# Designing a minibinder against a DUF4145 domain-containing protein

The target is a DUF4145 domain-containing protein from Hyphomicrobiales.

Target sequence: MYPIRIGFDQALERIESLLRNGHDAEALVTSMFTLEKLIKRSLRKAIVARGFTREQADTILGRDGFDSLKEKWPVFERQHRTLQEILDQNWQQIPEAKKMRNNLVHGIKVYDLEDCRTKASAVLAALRTLHAYVMQDYGSDPWNTQPRPKAQLQWVL

Starting binder sequence: DDDDDDDDDSSALSLLSRLSKSFKKKLAKIFEENPDLIFDIFADLFPGMSAAEKREQYEKIEKFFLRALRQ

Backbone model:
Amino acid sequence: MYPIRIGFDQALERIESLLRNGHDAEALVTSMFTLEKLIKRSLRKAIVARGFTREQADTILGRDGFDSLKEKWPVFERQHRTLQEILDQNWQQIPEAKKMRNNLVHGIKVYDLEDCRTKASAVLAALRTLHAYVMQDYGSDPWNTQPRPKAQLQWVL
Amino acid sequence: DDDDDDDDDSSALSLLSRLSKSFKKKLAKIFEENPDLIFDIFADLFPGMSAAEKREQYEKIEKFFLRALRQ
């Protein structure tokens, strides 16, 4: 476990390492939390870019889970696209992956490791697609909490 | 505006109609206190419209959220 925030590529490598080592349930759980984090950080950036204060963005986002973030995404996203529109084919497994992660975290179900591996791999593909989209659309990486010098100026201008 | 049925769809109103009641109310409260934010969110959904045409669209959005505040 990394004690400090890690870069996006390192976060993906962490998931890939779990899969390579046969920790498929952990990979699924980690991948879904990673996807939610990416969605929430991207959405927060989008809300502030629309002119909201940080306090208003926190109020809007609250302690939202995946379904609430999904609903809010097209309101603030720069072109008002849904997550489904952005992820396209990569969206297909996400609703079930979320359900499986929630059941695993609550300890109420067990799943075949192959099912976990399949869903974690699908979430990895979604992570790559969404991150590339946000990087292209906003010109900066939403994953890090510390802004890079000048990275924010491209989409502000 | 004769939006009987063959008028151009407002992409903003189409987007907003799909939102849950609780999220609509949350937005409506923020917009009531900060009306300029409606413009900031939805300005890019009205490319090519004049200032007067945009104002008409924002009035429709304001009415939508006023209804959401009532319930």

Every structure and effect described here comes from computer prediction of the complex, not from measurement.

## Helix 3 and the binder's loops

The mutant combining Leu19→Met and Asp44→Ile is expected to hurt badly. In the starting binder, loop residue Leu19 rests on the target's Val75, while Asp44 in helix 3 forms a salt bridge with target Arg50 and a hydrogen bond with target His80. Isoleucine can make neither side-chain bond, but the mutant cannot be placed reliably on the target, and either mutation could be responsible. The starting design remains the running best.

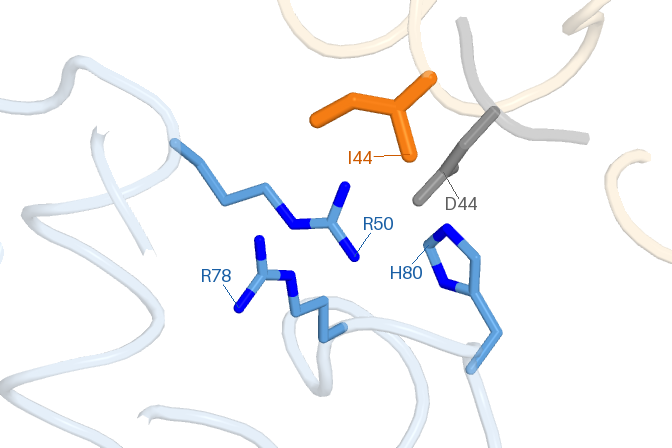
Asp44→Ile, with the mutant laid onto the earlier pose, near Arg50, Arg78 and His80; old side chains are gray, new ones orange and target residues blue. Throughout, dashed lines are the polar contacts of just the one model drawn; the text follows the consensus of the predictions, so the two can differ.

Together, Asp5→Asn and Ile41→Val are expected to help. Loop position 5 makes no lasting contact with either side chain. In helix 3, Val41 keeps isoleucine's backbone hydrogen bonds to target Arg50 and His80 and its packing on target Phe52, but no longer reaches target Phe76. Meanwhile, binder Leu27 gains contact with target Ile60, and binder Phe31 with Phe52. A smaller side chain may let these neighbors settle closer, though neither mutation is tested alone. Both enter the running best.

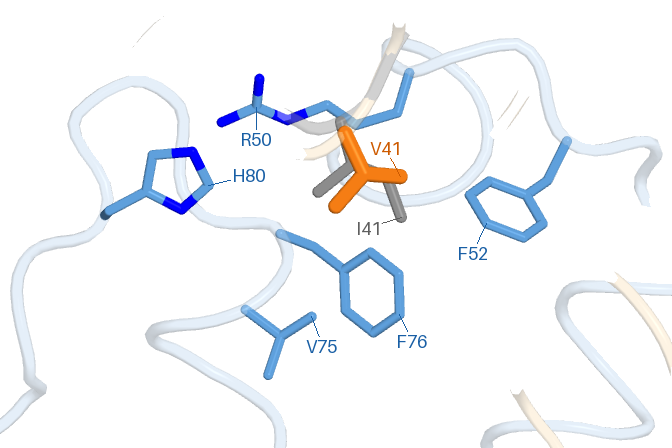
Ile41→Val with target Arg50, Phe52, Val75, Phe76 and His80.

Asn34→Ala with Asp40→Tyr is expected to make little difference. The binder's loop loses a faint contact with target Gln56. Where Asp40 only brushed target Arg50, Tyr40 makes a backbone hydrogen bond to it and lies against target Gln152. The added contacts bring no net predicted gain, and the pair is dropped.

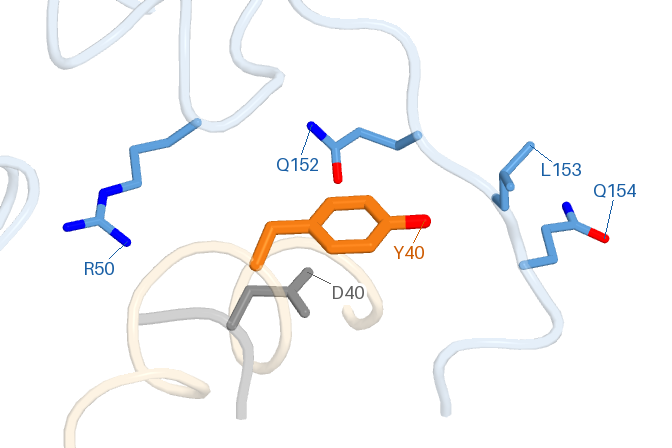
Asp40→Tyr with target Arg50, Gln152, Leu153 and Gln154.

Phe42→Tyr is expected to hurt severely. Both rings at this helix 3 position merely graze target Val75, so the contacts do not explain the result. Perhaps the added hydroxyl sits poorly within the binder's own packing. Phe42 stays.

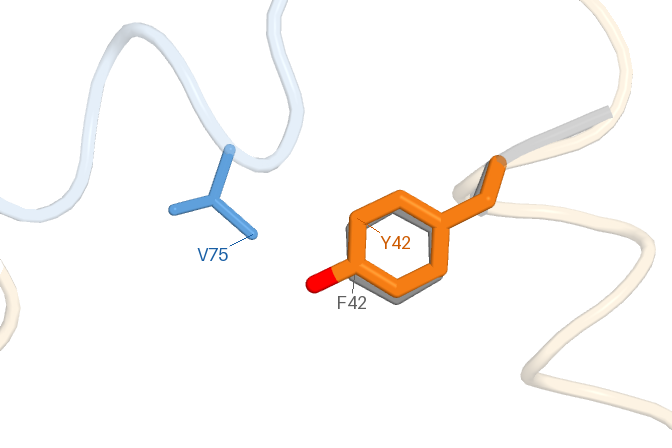
Phe42→Tyr beside target Val75.

The pair Asp40→Arg and Asp44→Pro is expected to help. Asp40 had only a slight contact with target Arg50. Arg40 bonds to that residue through its own backbone, also hydrogen-bonds to the Arg50 backbone, and packs against both Arg50 and target Leu157. Arginine's long chain and polar tip can suit such a site even beside another positive charge. Pro44 gives up the salt bridge and sits lightly against target Arg50, Arg78 and His80, so that bridge appears dispensable here. The credit belongs to the pair, and both join the running best.

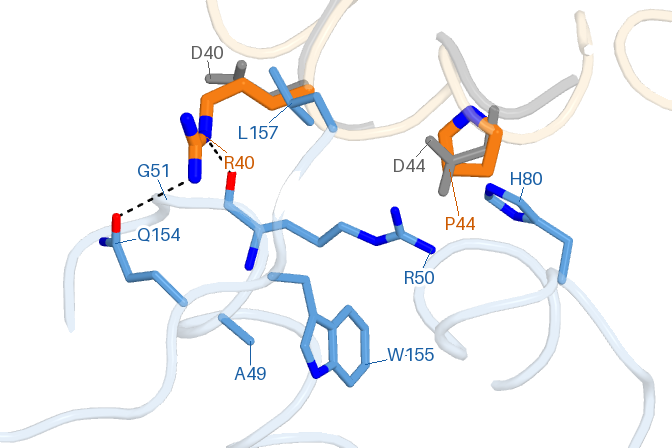
Asp40→Arg and Asp44→Pro with target Ala49, Arg50, Gly51, His80, Gln154, Trp155 and Leu157.

No real change is expected from Phe39→Glu with Arg40→Gly. Glu39 loses the ring's packing on target Leu157, and Gly40 reduces arginine's bonds and packing to a faint touch on target Arg50. Either these contacts matter little or the two mutations offset each other. The running best is unchanged.

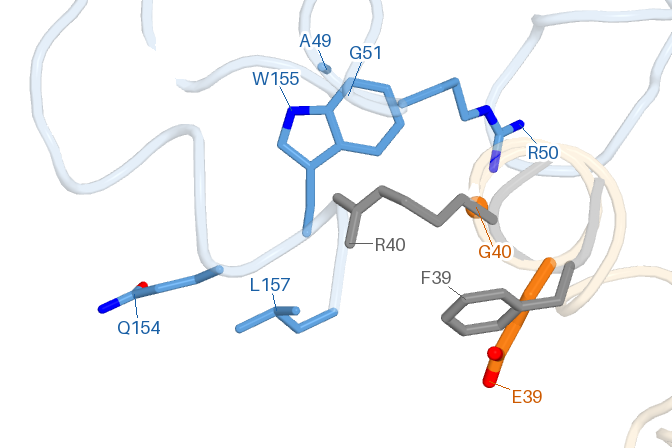
Phe39→Glu and Arg40→Gly with target Ala49, Arg50, Gly51, Gln154, Trp155 and Leu157.

## Helices 1 and 2 on the target's hydrophobic surface

Ile30→Trp is expected to hurt a great deal. In helix 2, Ile30 fits against target Phe52, Gln56 and Ile60. Tryptophan keeps these partners and adds target Thr59, but binder Leu15 and Phe23 both lose target Val75, and binder Phe31 loses Phe52. The bulky ring probably props the binder away from the surface, trading a local gain for wider losses. Ile30 is retained.

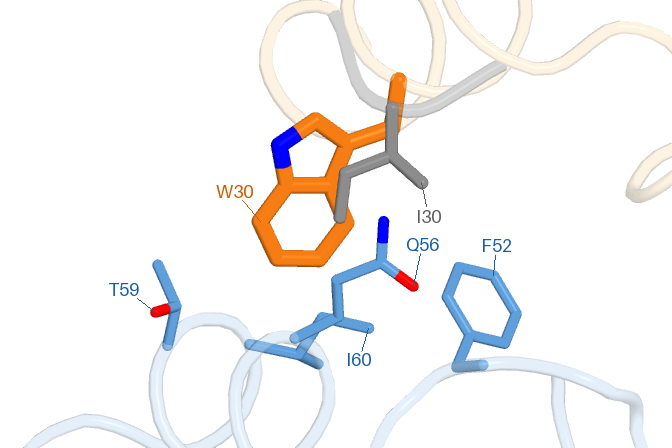
Ile30→Trp with target Phe52, Gln56, Thr59 and Ile60.

Leu15→Met is expected neither to help nor to hurt. This helix 1 position lies on target Pro74 and Val75, and methionine, similar in size and also nonpolar, covers the same two residues. The running best keeps leucine.

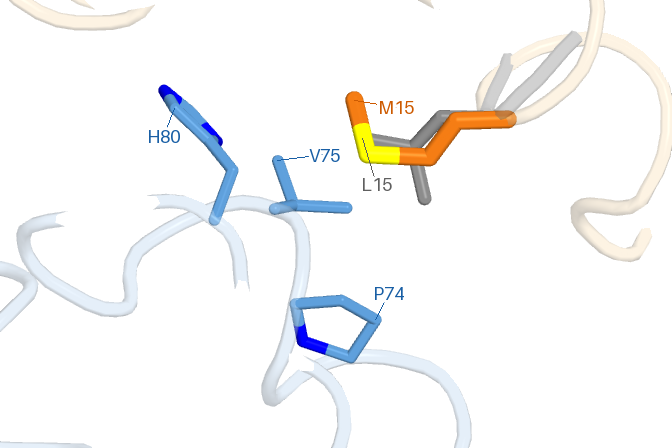
Leu15→Met with target Pro74, Val75 and His80.

## Around the target's Arg50, His80 and Leu157

The expected effect of Leu45→Ser is negligible. Leu45, in helix 3, packs against target His80, whereas serine hydrogen-bonds to it. Histidine offers both a flat ring and polar nitrogens, so one interaction plausibly substitutes for the other. Serine is not adopted.

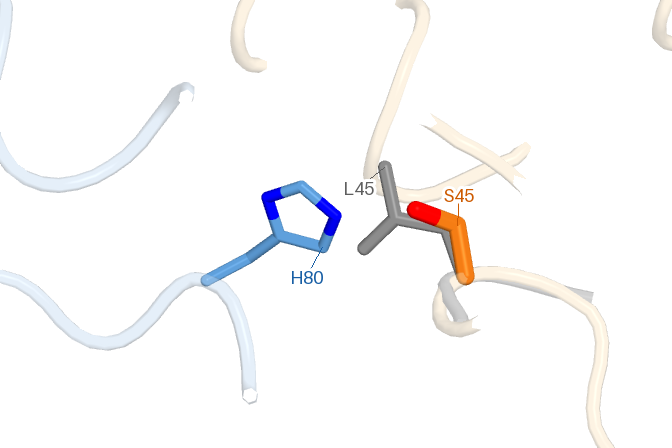
Leu45→Ser beside target His80.

Pro44→Lys, in turn, is expected to hurt. Lysine keeps proline's light contacts with target Arg78 and His80, loses the one with target Arg50, and forms no new bond. A positive charge may be unwelcome among these arginines, or proline's constraint on the backbone may matter. Pro44 stays.

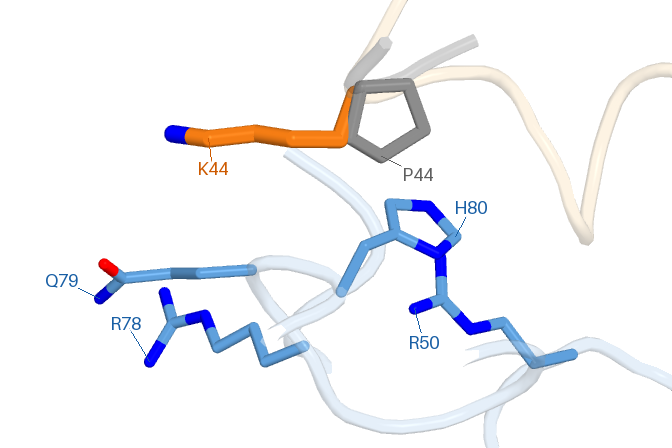
Pro44→Lys with target Arg50, Arg78, Gln79 and His80.

Combining Ser20→Tyr with Arg40→Ser is expected to hurt greatly. In the running best, loop residue Ser20 holds target Glu71 through backbone and side-chain hydrogen bonds, while Arg40 engages target Arg50 and Leu157. No dependable arrangement emerges for the mutant, so its contacts cannot be read. Since glycine was tolerated at position 40, albeit alongside Glu39, suspicion falls on the large ring at position 20, but this remains an inference. Neither mutation is kept.

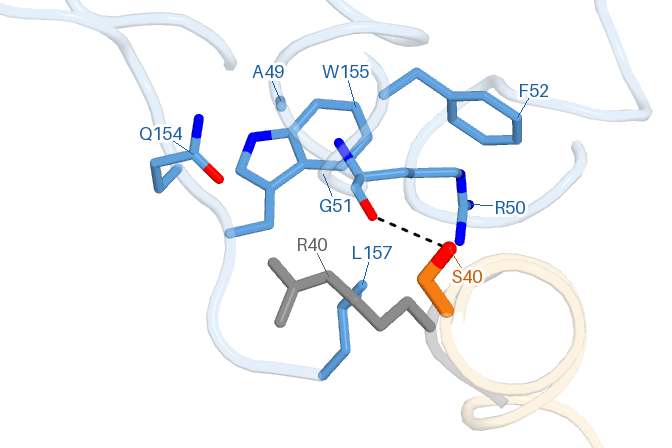
Arg40→Ser with target Ala49, Arg50, Gly51, Phe52, Gln154, Trp155 and Leu157.

On its own, Phe39→Glu is expected to help. Packing on target Leu157 dwindles to a slight touch, so the contacts do not account for the gain. Glutamate may suit a partly exposed position, or complement the positive charge of this region of the target. The same mutation brought no gain alongside Gly40, which suggests that Arg40 does contribute. Glu39 enters the running best.

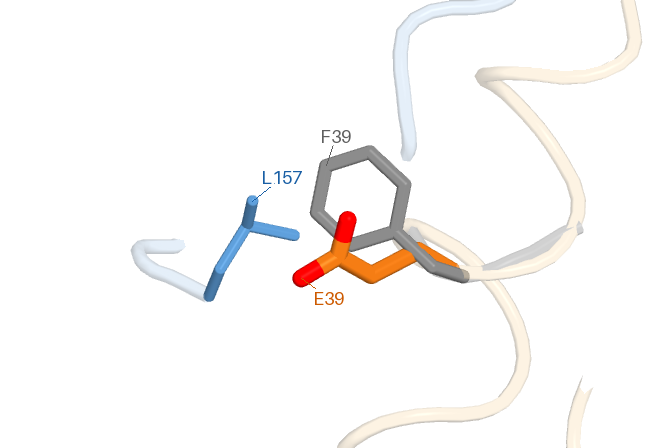
Phe39→Glu beside target Leu157.

Tried on this new background, Phe42→Tyr is expected to hurt. Phenylalanine now just grazes target His80, and tyrosine grazes both His80 and target Val75. Again the contacts say little, but two losses from the same hydroxyl suggest that the site prefers a wholly nonpolar ring. Phe42 remains.

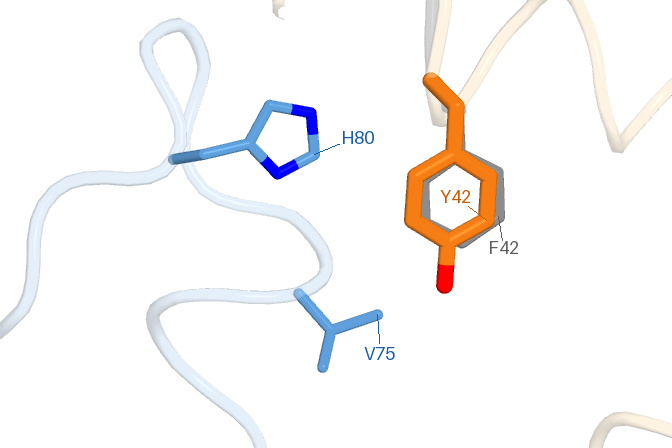
Phe42→Tyr with target Val75 and His80.

## The margins of the interface and helix 4

Leu15→Gln is expected to leave things much as they are. Leucine's packing on target Pro74 and Val75 disappears, and glutamine finds no steady partner. Together with the methionine result, this suggests that position 15 touches the target without bearing much load. The mutation is not carried forward.

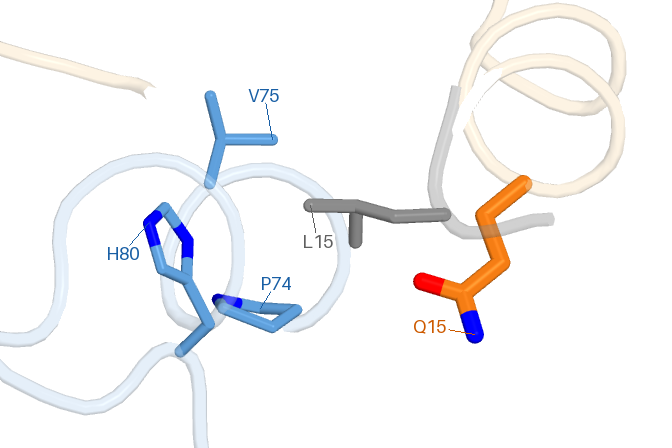
Leu15→Gln with target Pro74, Val75 and His80.

Glu39→Leu with Leu45→Glu is expected to hurt heavily. Leu39 lacks even glutamate's light touch on target Leu157. Glu45 leaves target His80 and lies against target Arg78, without forming a salt bridge. Leucine and serine both kept contact with His80, so losing it may be costly, though removing the helpful Glu39 could also contribute. Both mutations are discarded.

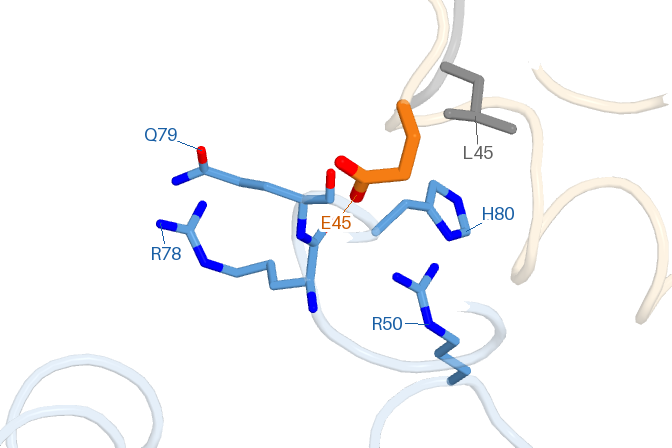
Leu45→Glu with target Arg50, Arg78, Gln79 and His80.

Leu66→Lys is expected to have no appreciable effect. Neither side chain at this helix 4 position makes steady contact with the target, which fits its indifference to the added charge. The running best keeps Leu66.

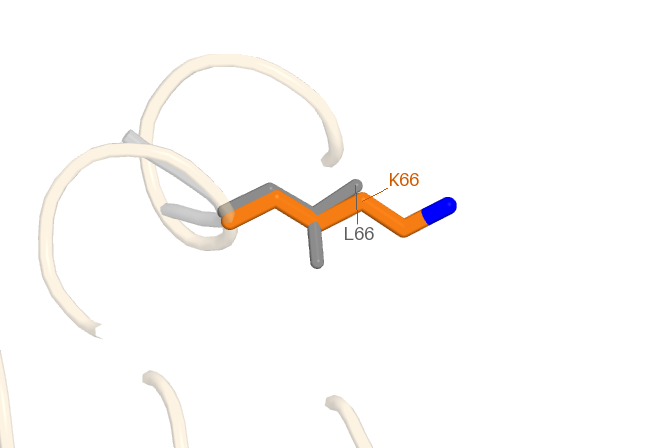
Leu66→Lys, with no target residue close enough to be drawn.

The mutant carrying Glu39→Met and Pro44→Arg is expected to hurt. Met39 loses the slight contact with target Leu157. Pro44, which packs on target His80 in the running best, gives way to an arginine whose charge lies close to that of target Arg78. Repulsion would agree with the lysine result, but the loss of Glu39 prevents a clean attribution. Neither mutation is retained.

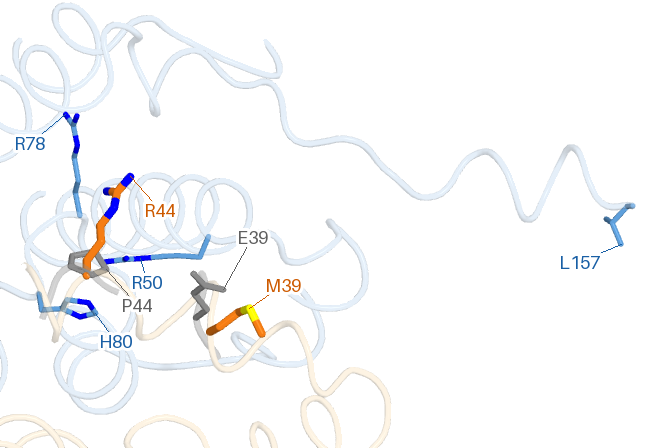
Glu39→Met and Pro44→Arg with target Arg50, Arg78, His80 and Leu157.

## What this target wants from a binder

The best design overall carries Asp5→Asn, Phe39→Glu, Asp40→Arg, Ile41→Val and Asp44→Pro. It is predicted to be far better than the starting binder, and its interface is modelled with confidence.

Best binder sequence: DDDDNDDDDSSALSLLSRLSKSFKKKLAKIFEENPDLIERVFAPLFPGMSAAEKREQYEKIEKFFLRALRQ

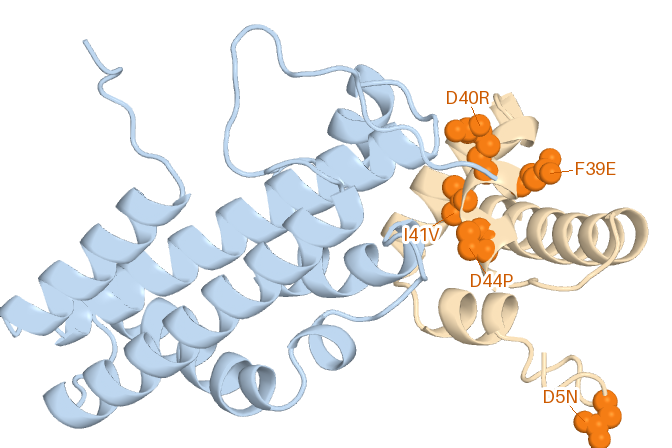
The whole final complex, with the target pale blue, the binder pale orange and side chains that differ from the start as orange spheres.

The predictions favor a close-fitting nonpolar face. Binder Phe23 lies across target Glu71, Lys72, Val75 and Phe76, with binder Leu19 also on Glu71 and Val75. Binder Leu27, Ile30, Phe31, Leu37 and Val41 together cover the target's Phe52, Ile60 and Phe76. Several of these positions were never varied, so their importance is inferred from contacts.

Hydrogen bonds complete the interface: binder Ser20 to target Glu71, binder Lys26 to the backbone of target Thr59, binder Arg40 to target Arg50, and the backbone of binder Val41 to target His80. Along helix 3, the favored set is glutamate at 39, arginine at 40, valine at 41, phenylalanine at 42 and proline at 44, with leucine or serine at 45 to meet His80. Binder positions 15 and 66 appear tolerant.

The predictions argue against a bulky ring at binder position 30, a hydroxyl on the ring at 42, and positive charge at 44 near target Arg78. Less certainly, since these changes came in pairs, they also disfavor tyrosine at 20, glutamate at 45 and a return to nonpolar side chains at 39.